# Fitting a nanobody to ribosomal protein uL24

How can a binder cover exposed hydrophobic side chains while accommodating the lysines, arginines and glutamates around them? This site on uL24, a protein of the bacterial large ribosomal subunit, poses that problem.

Target sequence: MAGIRKNDQVVVIAGRDKGKIGRVLRVFPGEDRVVVEKVSMVKRHTKPSAKNRQGGIIDKESSIHISNVMLLDPKSSERTRIGSKMADGKKIRVARKSGQAIDAKK

Starting nanobody: EVQLVESGGGLVQPGRSLTLSCAASGFTIDNYLMGWYRQAPGKQRELVAAINPVRTNYADSVKGRFTISRDNAKNSIYLQMNSLRPEDTALYYCAARDLVERLTYWGQGTQVTVSS

Predicted starting complex, target first:
């Protein structure tokens, strides 16, 4: 597993959206796929509903394979591989080169 | 051809403010890690501030005093430098980091001198 989680900031490194930077909106771990904000936009036909009586076409993110993204270091914003270390008895994710904790509390 | 052109440097008194500009050409800044670096004589080039579509970050020495911003329509970034100190004296460079190719493009630099 690549270790990408919801709310990570990533850069797309391959595919048609190569170069785009966005926040991970959703992870499908069993499928090795992620949804990234404003990445892999597709049009969806919406059906009429109580909230949208007319329906219509909206832009929506589709999933991409997680091999197409890399995490951005929380401090430097450089792309990085994900490592781990033990902190306070728990395994935490770190940016591999810098050692910066990825999940630092805000 | 990729070019970064800095402007706005000059001589200013301590405590005053200065705004640097960097105009990019040959690429769009939208999804680049854009940044300001500085180099004082005899010192290594150091990061001052960086910006991408999702976050900004700053060197500890400038936090609260400097603000980086971007204007995608003008394909430009800016550095607002407030409460300038003599130790901010340096040649300031605009940089664009292509995170896919891991290449950094540099401008020629603009001099900022903070002196009485």
């Amino acid at each position: 597993m690549a270790g990408i989680r919801k709310n990570d900031q990533v850069v797309v490194i391959a595919g048609r959206d190569k170069g785009k930077i966005g926040r991970v909106l959703r992870v499908f771990p069993g499928e090795d796929r992620v949804v990234v904000e404003k990445v892999s936009m597709v049009k969806r036909h919406t059906k009429p509903s109580a909230k949208n009586r007319q329906g219509g076409i909206i832009d929506k993110e589709s999933s991409i394979h997680i091999s197409n993204v890399m995490l951005l270091d929380p401090k430097s914003s450089e792309r990085t591989r994900i490592g781990s270390k033990m902190a306070d008895g728990k395994k935490i994710r770190v940016a591999r080169k810098s050692g910066q904790a990825i999940d630092a509390k805000k | 051809e990729v070019q970064l052109v800095e402007s706005g440097g000059g001589l200013v008194q301590p405590g005053r403010s200065l705004t640097l500009s960097c105009a990019a050409s040959g690429f769009t800044i939208d999804n680049y890690l854009m940044g300001w670096y500085r180099q004082a004589p005899g010192k290594q080039r150091e990061l001052v501030a960086a910006i991408n579509p999702v976050r900004t970050n700053y060197a500890d020495s400038v936090k609260g005093r400097f603000t980086i911003s971007r204007d995608n329509a003008k394909n430009s970034i800016y550095l607002q430098m407030n409460s300038l100190r003599p130790e901010d004296t340096a040649l300031y460079y605009c940089a664009a980091r292509d995170l896919v190719e891991r290449l950094t493009y540099w401008g020629q630099g603009t001099q900022v001198t903070v002196s009485s």

All structures and binding effects here are computed predictions, not measurements. Numbering is sequential along each chain, and residues are the binder's unless assigned to the target. Each round mutates the template, the best design so far.

## Round 1: Asn52→Leu and Glu101→Gln

Problem: Do Asn52→Leu and Glu101→Gln make a better binder?

Solution: Yes, predicted binding improves, and this becomes the template. In CDR2, Asn52 touches only target Ile21, whereas leucine also reaches target Gln9, Leu72 and Ser77, plausibly covering more hydrophobic surface. Position 101 loses a glancing contact with target Lys18. Neither mutation can be credited alone.

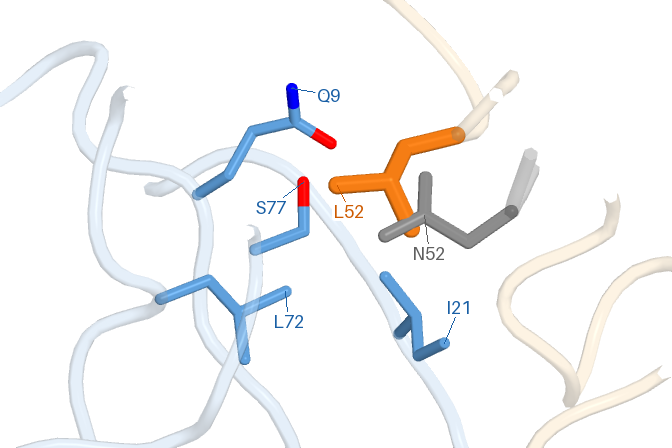
Asn52→Leu, old side chain gray and new orange, with target Gln9, Ile21, Leu72 and Ser77 in blue. Dashes in these pictures mark polar contacts in a single prediction; the text counts only contacts that most of the models share.

## Round 2: Tyr32→Asp and Arg55→Met

Problem: Are Tyr32→Asp and Arg55→Met a help, a hindrance or neither?

Solution: A large predicted hindrance. Tyr32 grazes target Ile21, while Arg55 touches target Pro74 and donates a hydrogen bond to the target's Asp73 backbone, which methionine's side chain cannot do. The variant cannot be placed reliably, leaving the cause uncertain.

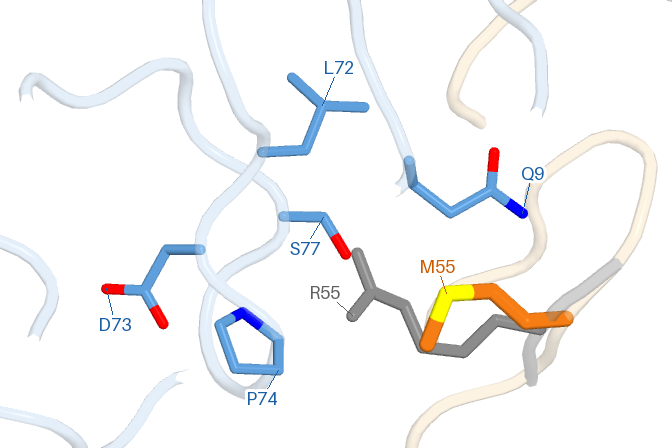
Arg55→Met beside target Gln9, Asp73 and Pro74.

## Round 3: Asp30→Asn and Val54→His

Problem: What is the binding outcome of Asp30→Asn with Val54→His?

Solution: A predicted improvement, and both carry forward. Val54 rests against target Gln9, whereas histidine hydrogen-bonds to target Glu37, suggesting that this polar edge rewards a polar partner. Position 30, in CDR1, only brushes target Ile21 either way.

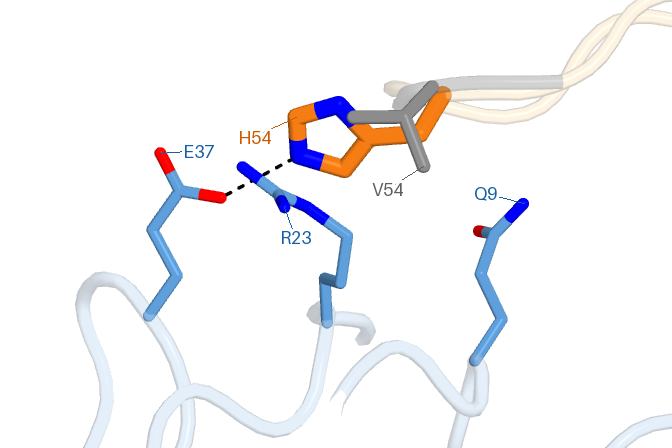
Val54→His with target Gln9, Arg23 and Glu37.

## Round 4: Thr28→Asp and Arg55→Ser

Problem: How do Thr28→Asp and Arg55→Ser affect binding?

Solution: Positively, in the model, and both join the template. Serine trades arginine's contacts with target Asp73, Pro74 and Ser77 for a hydrogen bond to target Gln9, while Leu52 settles against target Leu72. Position 28 makes no lasting contact, but both mutations lower the net charge, which may suit this basic target.

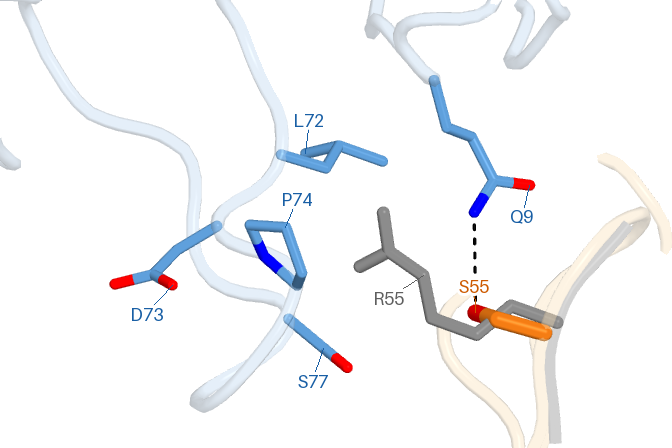
Arg55→Ser with target Gln9, Asp73, Pro74 and Ser77.

## Round 5: Asn31→His and Tyr32→Ile

Problem: Is binding worse with Asn31→His and Tyr32→Ile?

Solution: Yes, it is predicted to be far worse. Position 31 exchanges target Gly19 for target Lys20, Lys38 and the Ile21 backbone, while position 32 stays peripheral. Leu52 loses target Ser77 and Arg97 stops packing against target Glu78, but these mixed changes hardly explain such a drop.

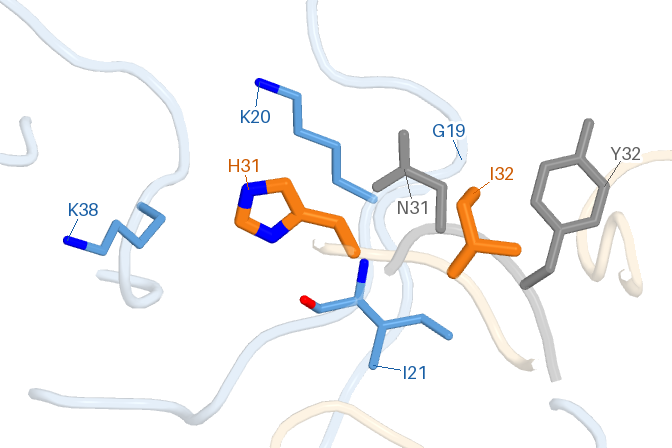
Asn31→His and Tyr32→Ile with target Gly19, Lys20, Ile21 and Lys38.

## Round 6: Ser55→Tyr and Val100→Gln

Problem: Do Ser55→Tyr and Val100→Gln push affinity up or down?

Solution: Sharply down, by prediction, with no dependable binding arrangement. In the template, Ser55 bonds to target Gln9, and CDR3's Val100 lies against target Ile13 and Lys18. Added bulk at 55 or polarity at 100 could be responsible.

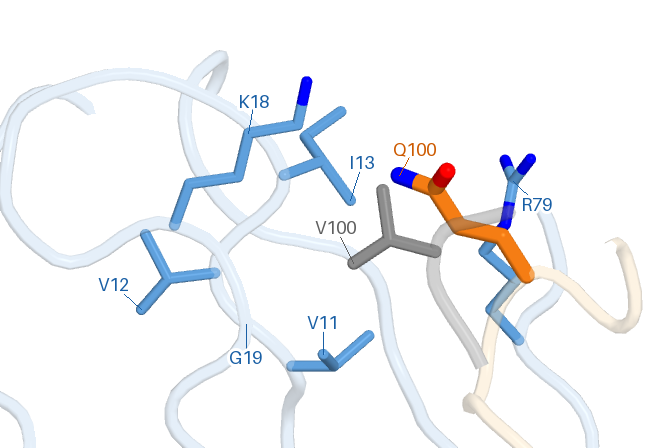
Val100→Gln overlaid on the template's pose, with target Ile13, Lys18 and Arg79.

## Round 7: Leu33→Tyr and Leu52→Asn

Problem: Does Leu33→Tyr with Leu52→Asn beat the template?

Solution: No, it models as a much poorer binder, with its placement unresolved. Both leucines touch target Ser77, and Leu52 also covers target Leu72. Restoring asparagine probably sacrifices hydrophobic packing, and tyrosine may crowd the target's loop.

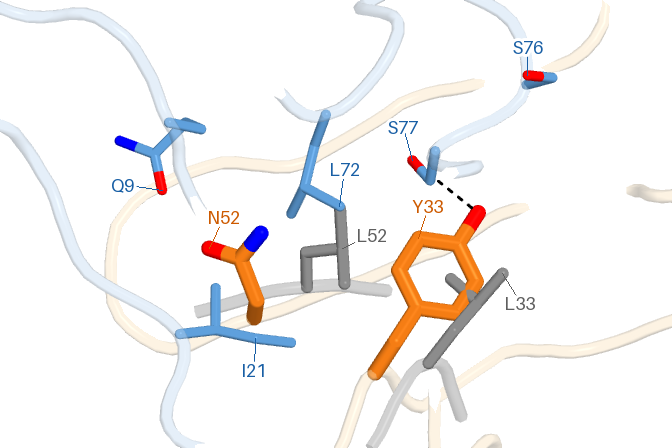
Leu52→Asn and Leu33→Tyr with target Gln9, Leu72 and Ser77.

## Round 8: Leu33→Ser and Pro53→Trp

Problem: Do Leu33→Ser and Pro53→Trp help or hinder?

Solution: They greatly hinder predicted binding, and no trustworthy complex emerges. Serine may be too short to replace Leu33 against target Ser77, while tryptophan may overfill the space where Pro53 meets target Ile21.

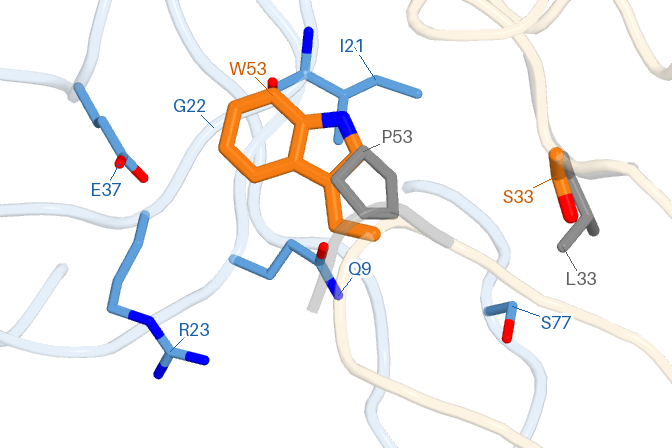
Pro53→Trp and Leu33→Ser overlaid on the template's pose, with target Ile21 and Ser77.

## Round 9: Asn30→Asp and His54→Val

Problem: What comes of Asn30→Asp and His54→Val?

Solution: A reduction in computed binding. Valine keeps the contacts with target Gln9 but loses histidine's hydrogen bonds to target Arg23 and Glu37, and Leu52 leaves target Ser77. Position 30 remains marginal, so this reversal of round 3 supports a role for histidine's polar ring.

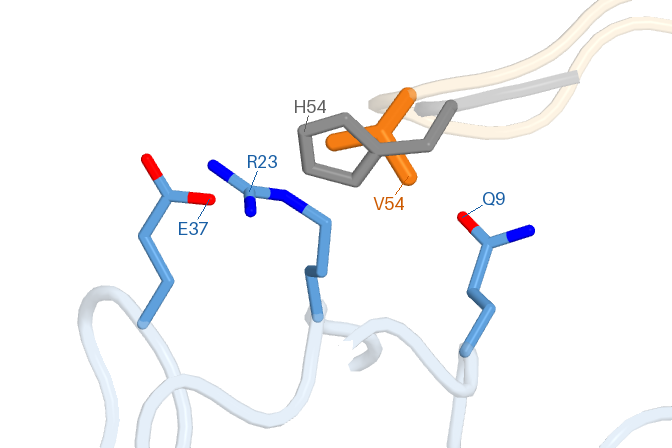
His54→Val with target Gln9, Arg23 and Glu37.

## Round 10: Arg97→Tyr and Arg102→Tyr

Problem: How is binding affected by Arg97→Tyr and Arg102→Tyr?

Solution: Very negatively, the model predicts. Tyr102 still touches target Arg79 and removes a positive charge close to target Arg79 and Lys97. However, Tyr97 forfeits the salt bridge to target Glu78, and Leu99 and Val100 lose some packing, apparently outweighing any relief from repulsion.

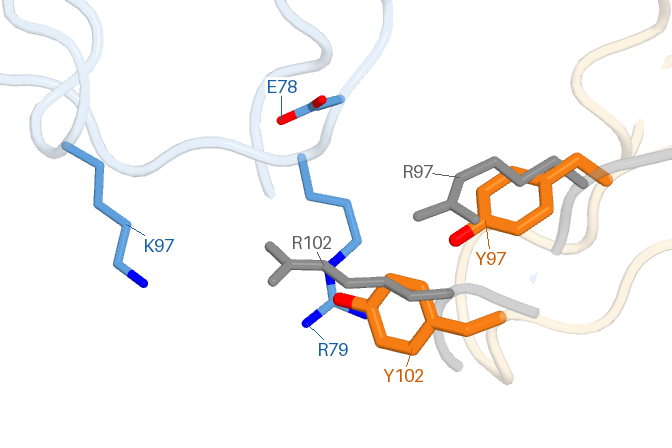
Arg102→Tyr and Arg97→Tyr with target Glu78, Arg79 and Lys97.

## Round 11: Pro53→Ser and Val100→His

Problem: Do Pro53→Ser and Val100→His make a worse binder?

Solution: Yes, a far worse one by prediction. Polar side chains replace the nonpolar ones meeting target Ile21 and Ile13, respectively. That plausibly weakens both patches, although the new contacts are too uncertain to read.

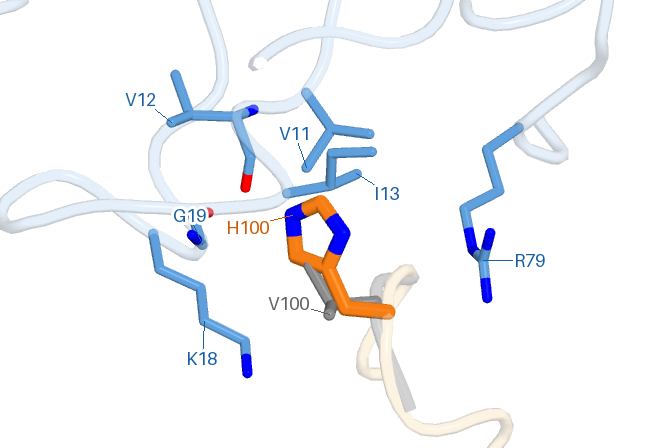
Val100→His overlaid on the template's pose, with target Ile13, Lys18 and Arg79.

## Round 12: Tyr32→Leu and Val100→Asp

Problem: Which way do Tyr32→Leu and Val100→Asp move affinity?

Solution: Far down, as computed, with no credible docking. Aspartate might seem suited to target Lys18 and Arg79, but burying its charge against target Ile13 could be costly. Tyr32 scarcely meets the target, yet may support its own loop.

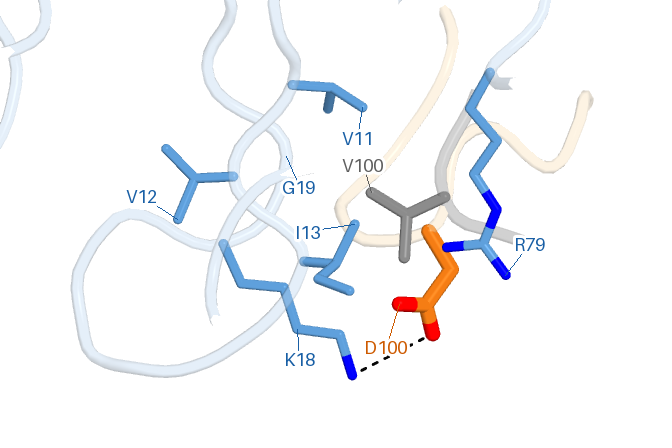
Val100→Asp with target Ile13, Lys18 and Arg79.

## Round 13: Tyr32→Arg and Pro53→Gln

Problem: Is the binder better with Tyr32→Arg and Pro53→Gln?

Solution: No, it is expected to be poorer. Arg32 stays peripheral, and Gln53 keeps touching target Ile21 while bonding to its backbone. Leu52, however, loses target Gln9 and Leu72, hinting that rigid proline helps position its neighbour.

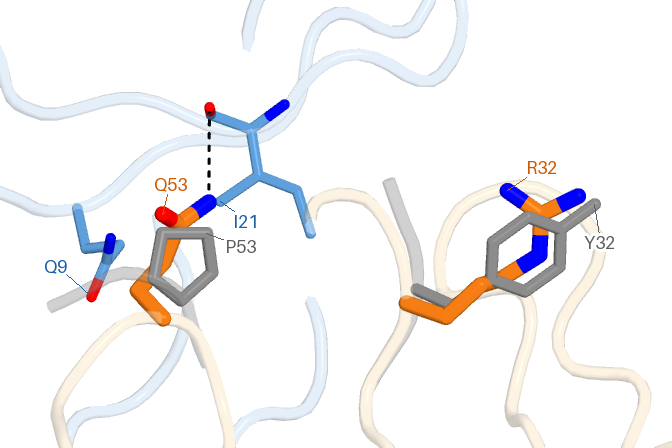
Pro53→Gln and Tyr32→Arg with target Gln9 and Ile21.

## Round 14: Ser55→Asn and Val100→Asn

Problem: What is the verdict on Ser55→Asn and Val100→Asn?

Solution: A major hindrance to modelled binding. Position 55 switches its hydrogen bond from target Gln9 to target Pro74. Asn100 bonds to target Val12 and Arg79, but the backbones of residues 99 and 100 release that arginine, as does Arg102. The new bonds seem a poor exchange.

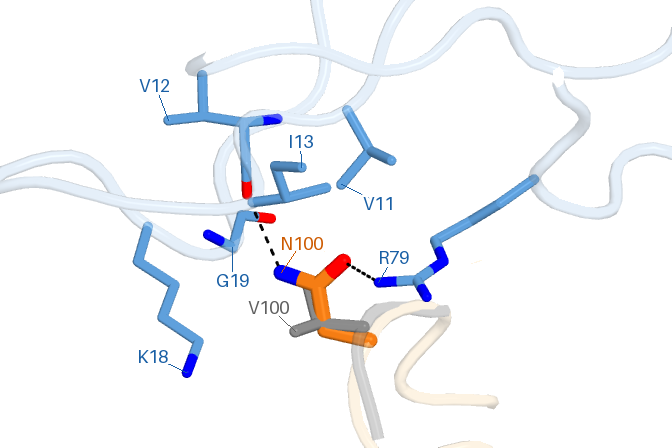
Val100→Asn with target Val12, Ile13 and Arg79.

## Round 15: His54→Ile and Arg97→Ser

Problem: What results from His54→Ile and Arg97→Ser?

Solution: A large predicted reduction in binding. Isoleucine preserves packing but loses the hydrogen bonds to target Arg23 and Glu37, while serine abandons the salt bridge to target Glu78. Packing alone apparently cannot replace these polar links.

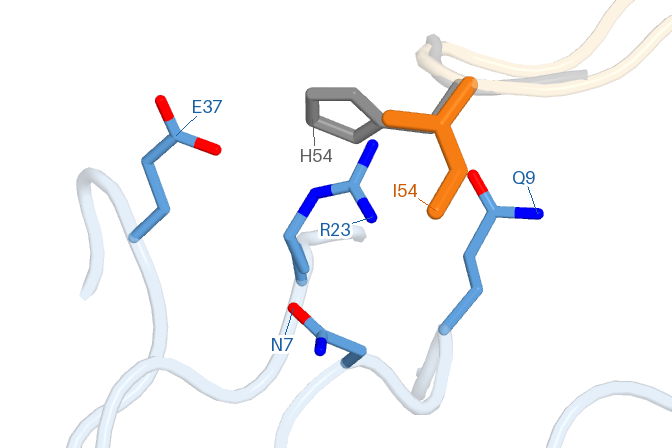
His54→Ile with target Gln9, Arg23 and Glu37.

## Round 16: Ser55→Tyr and Leu99→Gly

Problem: How does binding respond to Ser55→Tyr and Leu99→Gly?

Solution: Very negatively, in the prediction. Tyr55 leans on target Pro74 instead of bonding to target Gln9. Glycine gains a backbone bond to target Gly19 but lacks leucine's side chain to cover target Leu72 and Glu78. A new salt bridge from Asp28 to target Lys38 evidently cannot compensate.

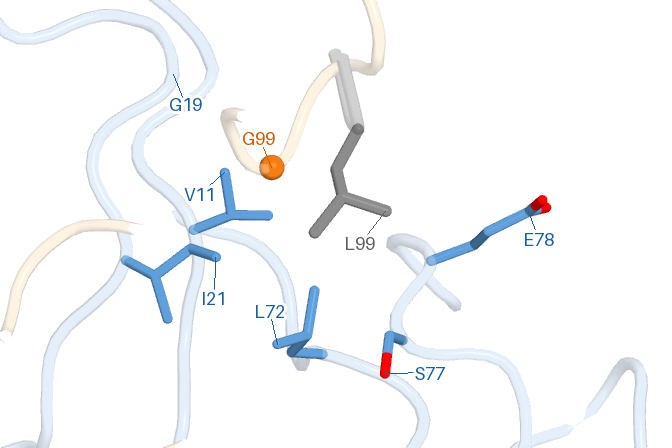
Leu99→Gly with target Gly19, Leu72 and Glu78.

## Round 17: Arg97→Ser and Leu99→Asn

Problem: Is Arg97→Ser with Leu99→Asn worse than the template?

Solution: Yes, predicted binding is much worse, and its geometry is unclear. The mutations remove both the charge facing target Glu78 and the hydrophobic partner of target Leu72, probably undermining CDR3's hold.

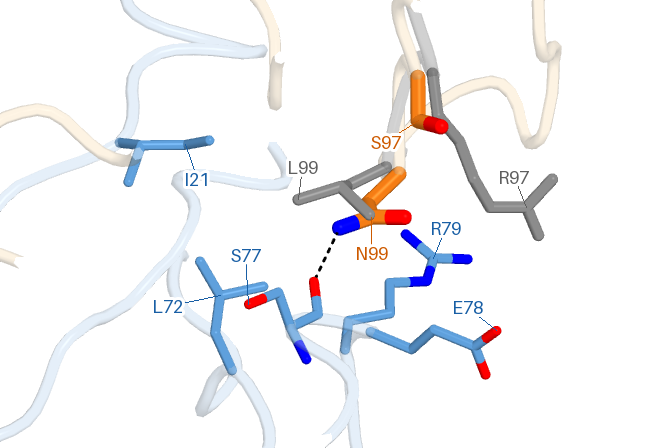
Leu99→Asn and Arg97→Ser with target Leu72, Glu78 and Arg79.

## Round 18: Pro53→Leu and His54→Trp

Problem: Do Pro53→Leu and His54→Trp raise or lower affinity?

Solution: They lower predicted affinity. Leu53 adds contacts with target Gln9 and Gly22, but Trp54, though still against target Gln9 and Arg23, makes none of histidine's hydrogen bonds. Extra bulk seems not to repay that loss.

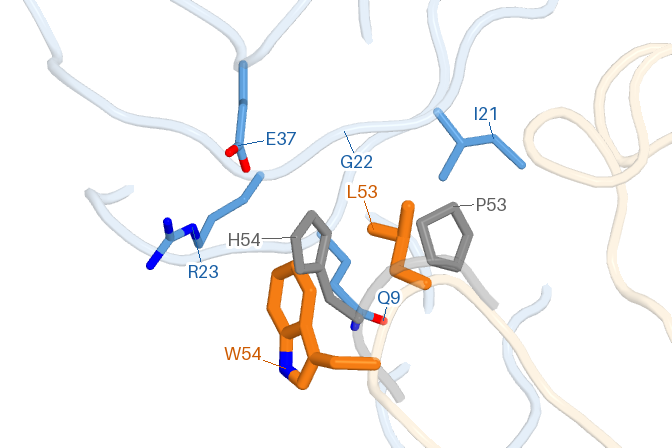
His54→Trp and Pro53→Leu with target Gln9, Ile21, Arg23 and Glu37.

## What this target wants

The best design is the round 4 template, predicted to bind far better than the start. It carries Thr28→Asp, Asp30→Asn, Asn52→Leu, Val54→His, Arg55→Ser and Glu101→Gln.

Final sequence: EVQLVESGGGLVQPGRSLTLSCAASGFDINNYLMGWYRQAPGKQRELVAAILPHSTNYADSVKGRFTISRDNAKNSIYLQMNSLRPEDTALYYCAARDLVQRLTYWGQGTQVTVSS

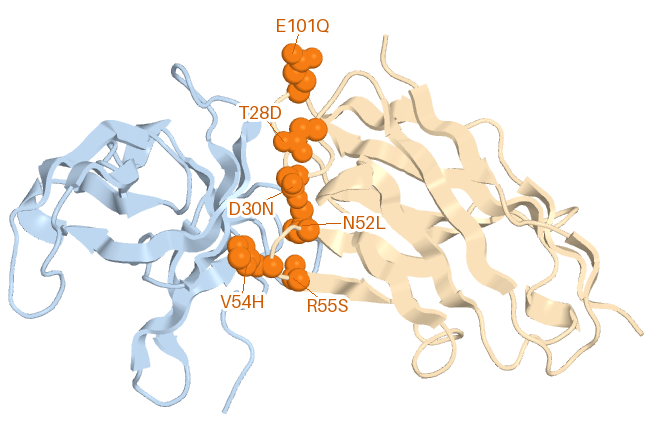
The final complex, target pale blue and binder pale orange, with mutated side chains as orange spheres.

In CDR2, the predictions favor hydrophobic Leu52 against target Leu72, compact Pro53 against target Ile21, hydrogen-bonding His54 between target Arg23 and Glu37, and small, polar Ser55 beside target Gln9. In CDR3, they favor positive Arg97 opposite target Glu78, with aliphatic Leu99 and Val100 covering target Leu72 and Ile13 while their backbones engage target Arg79.

Because mutations come in pairs, these preferences remain inferences. The predictions argue against polar replacements at 100, removing Arg97's charge or Leu99's bulk, and disturbing CDR1's Asn31, Tyr32 and Leu33, even where their contacts look slight.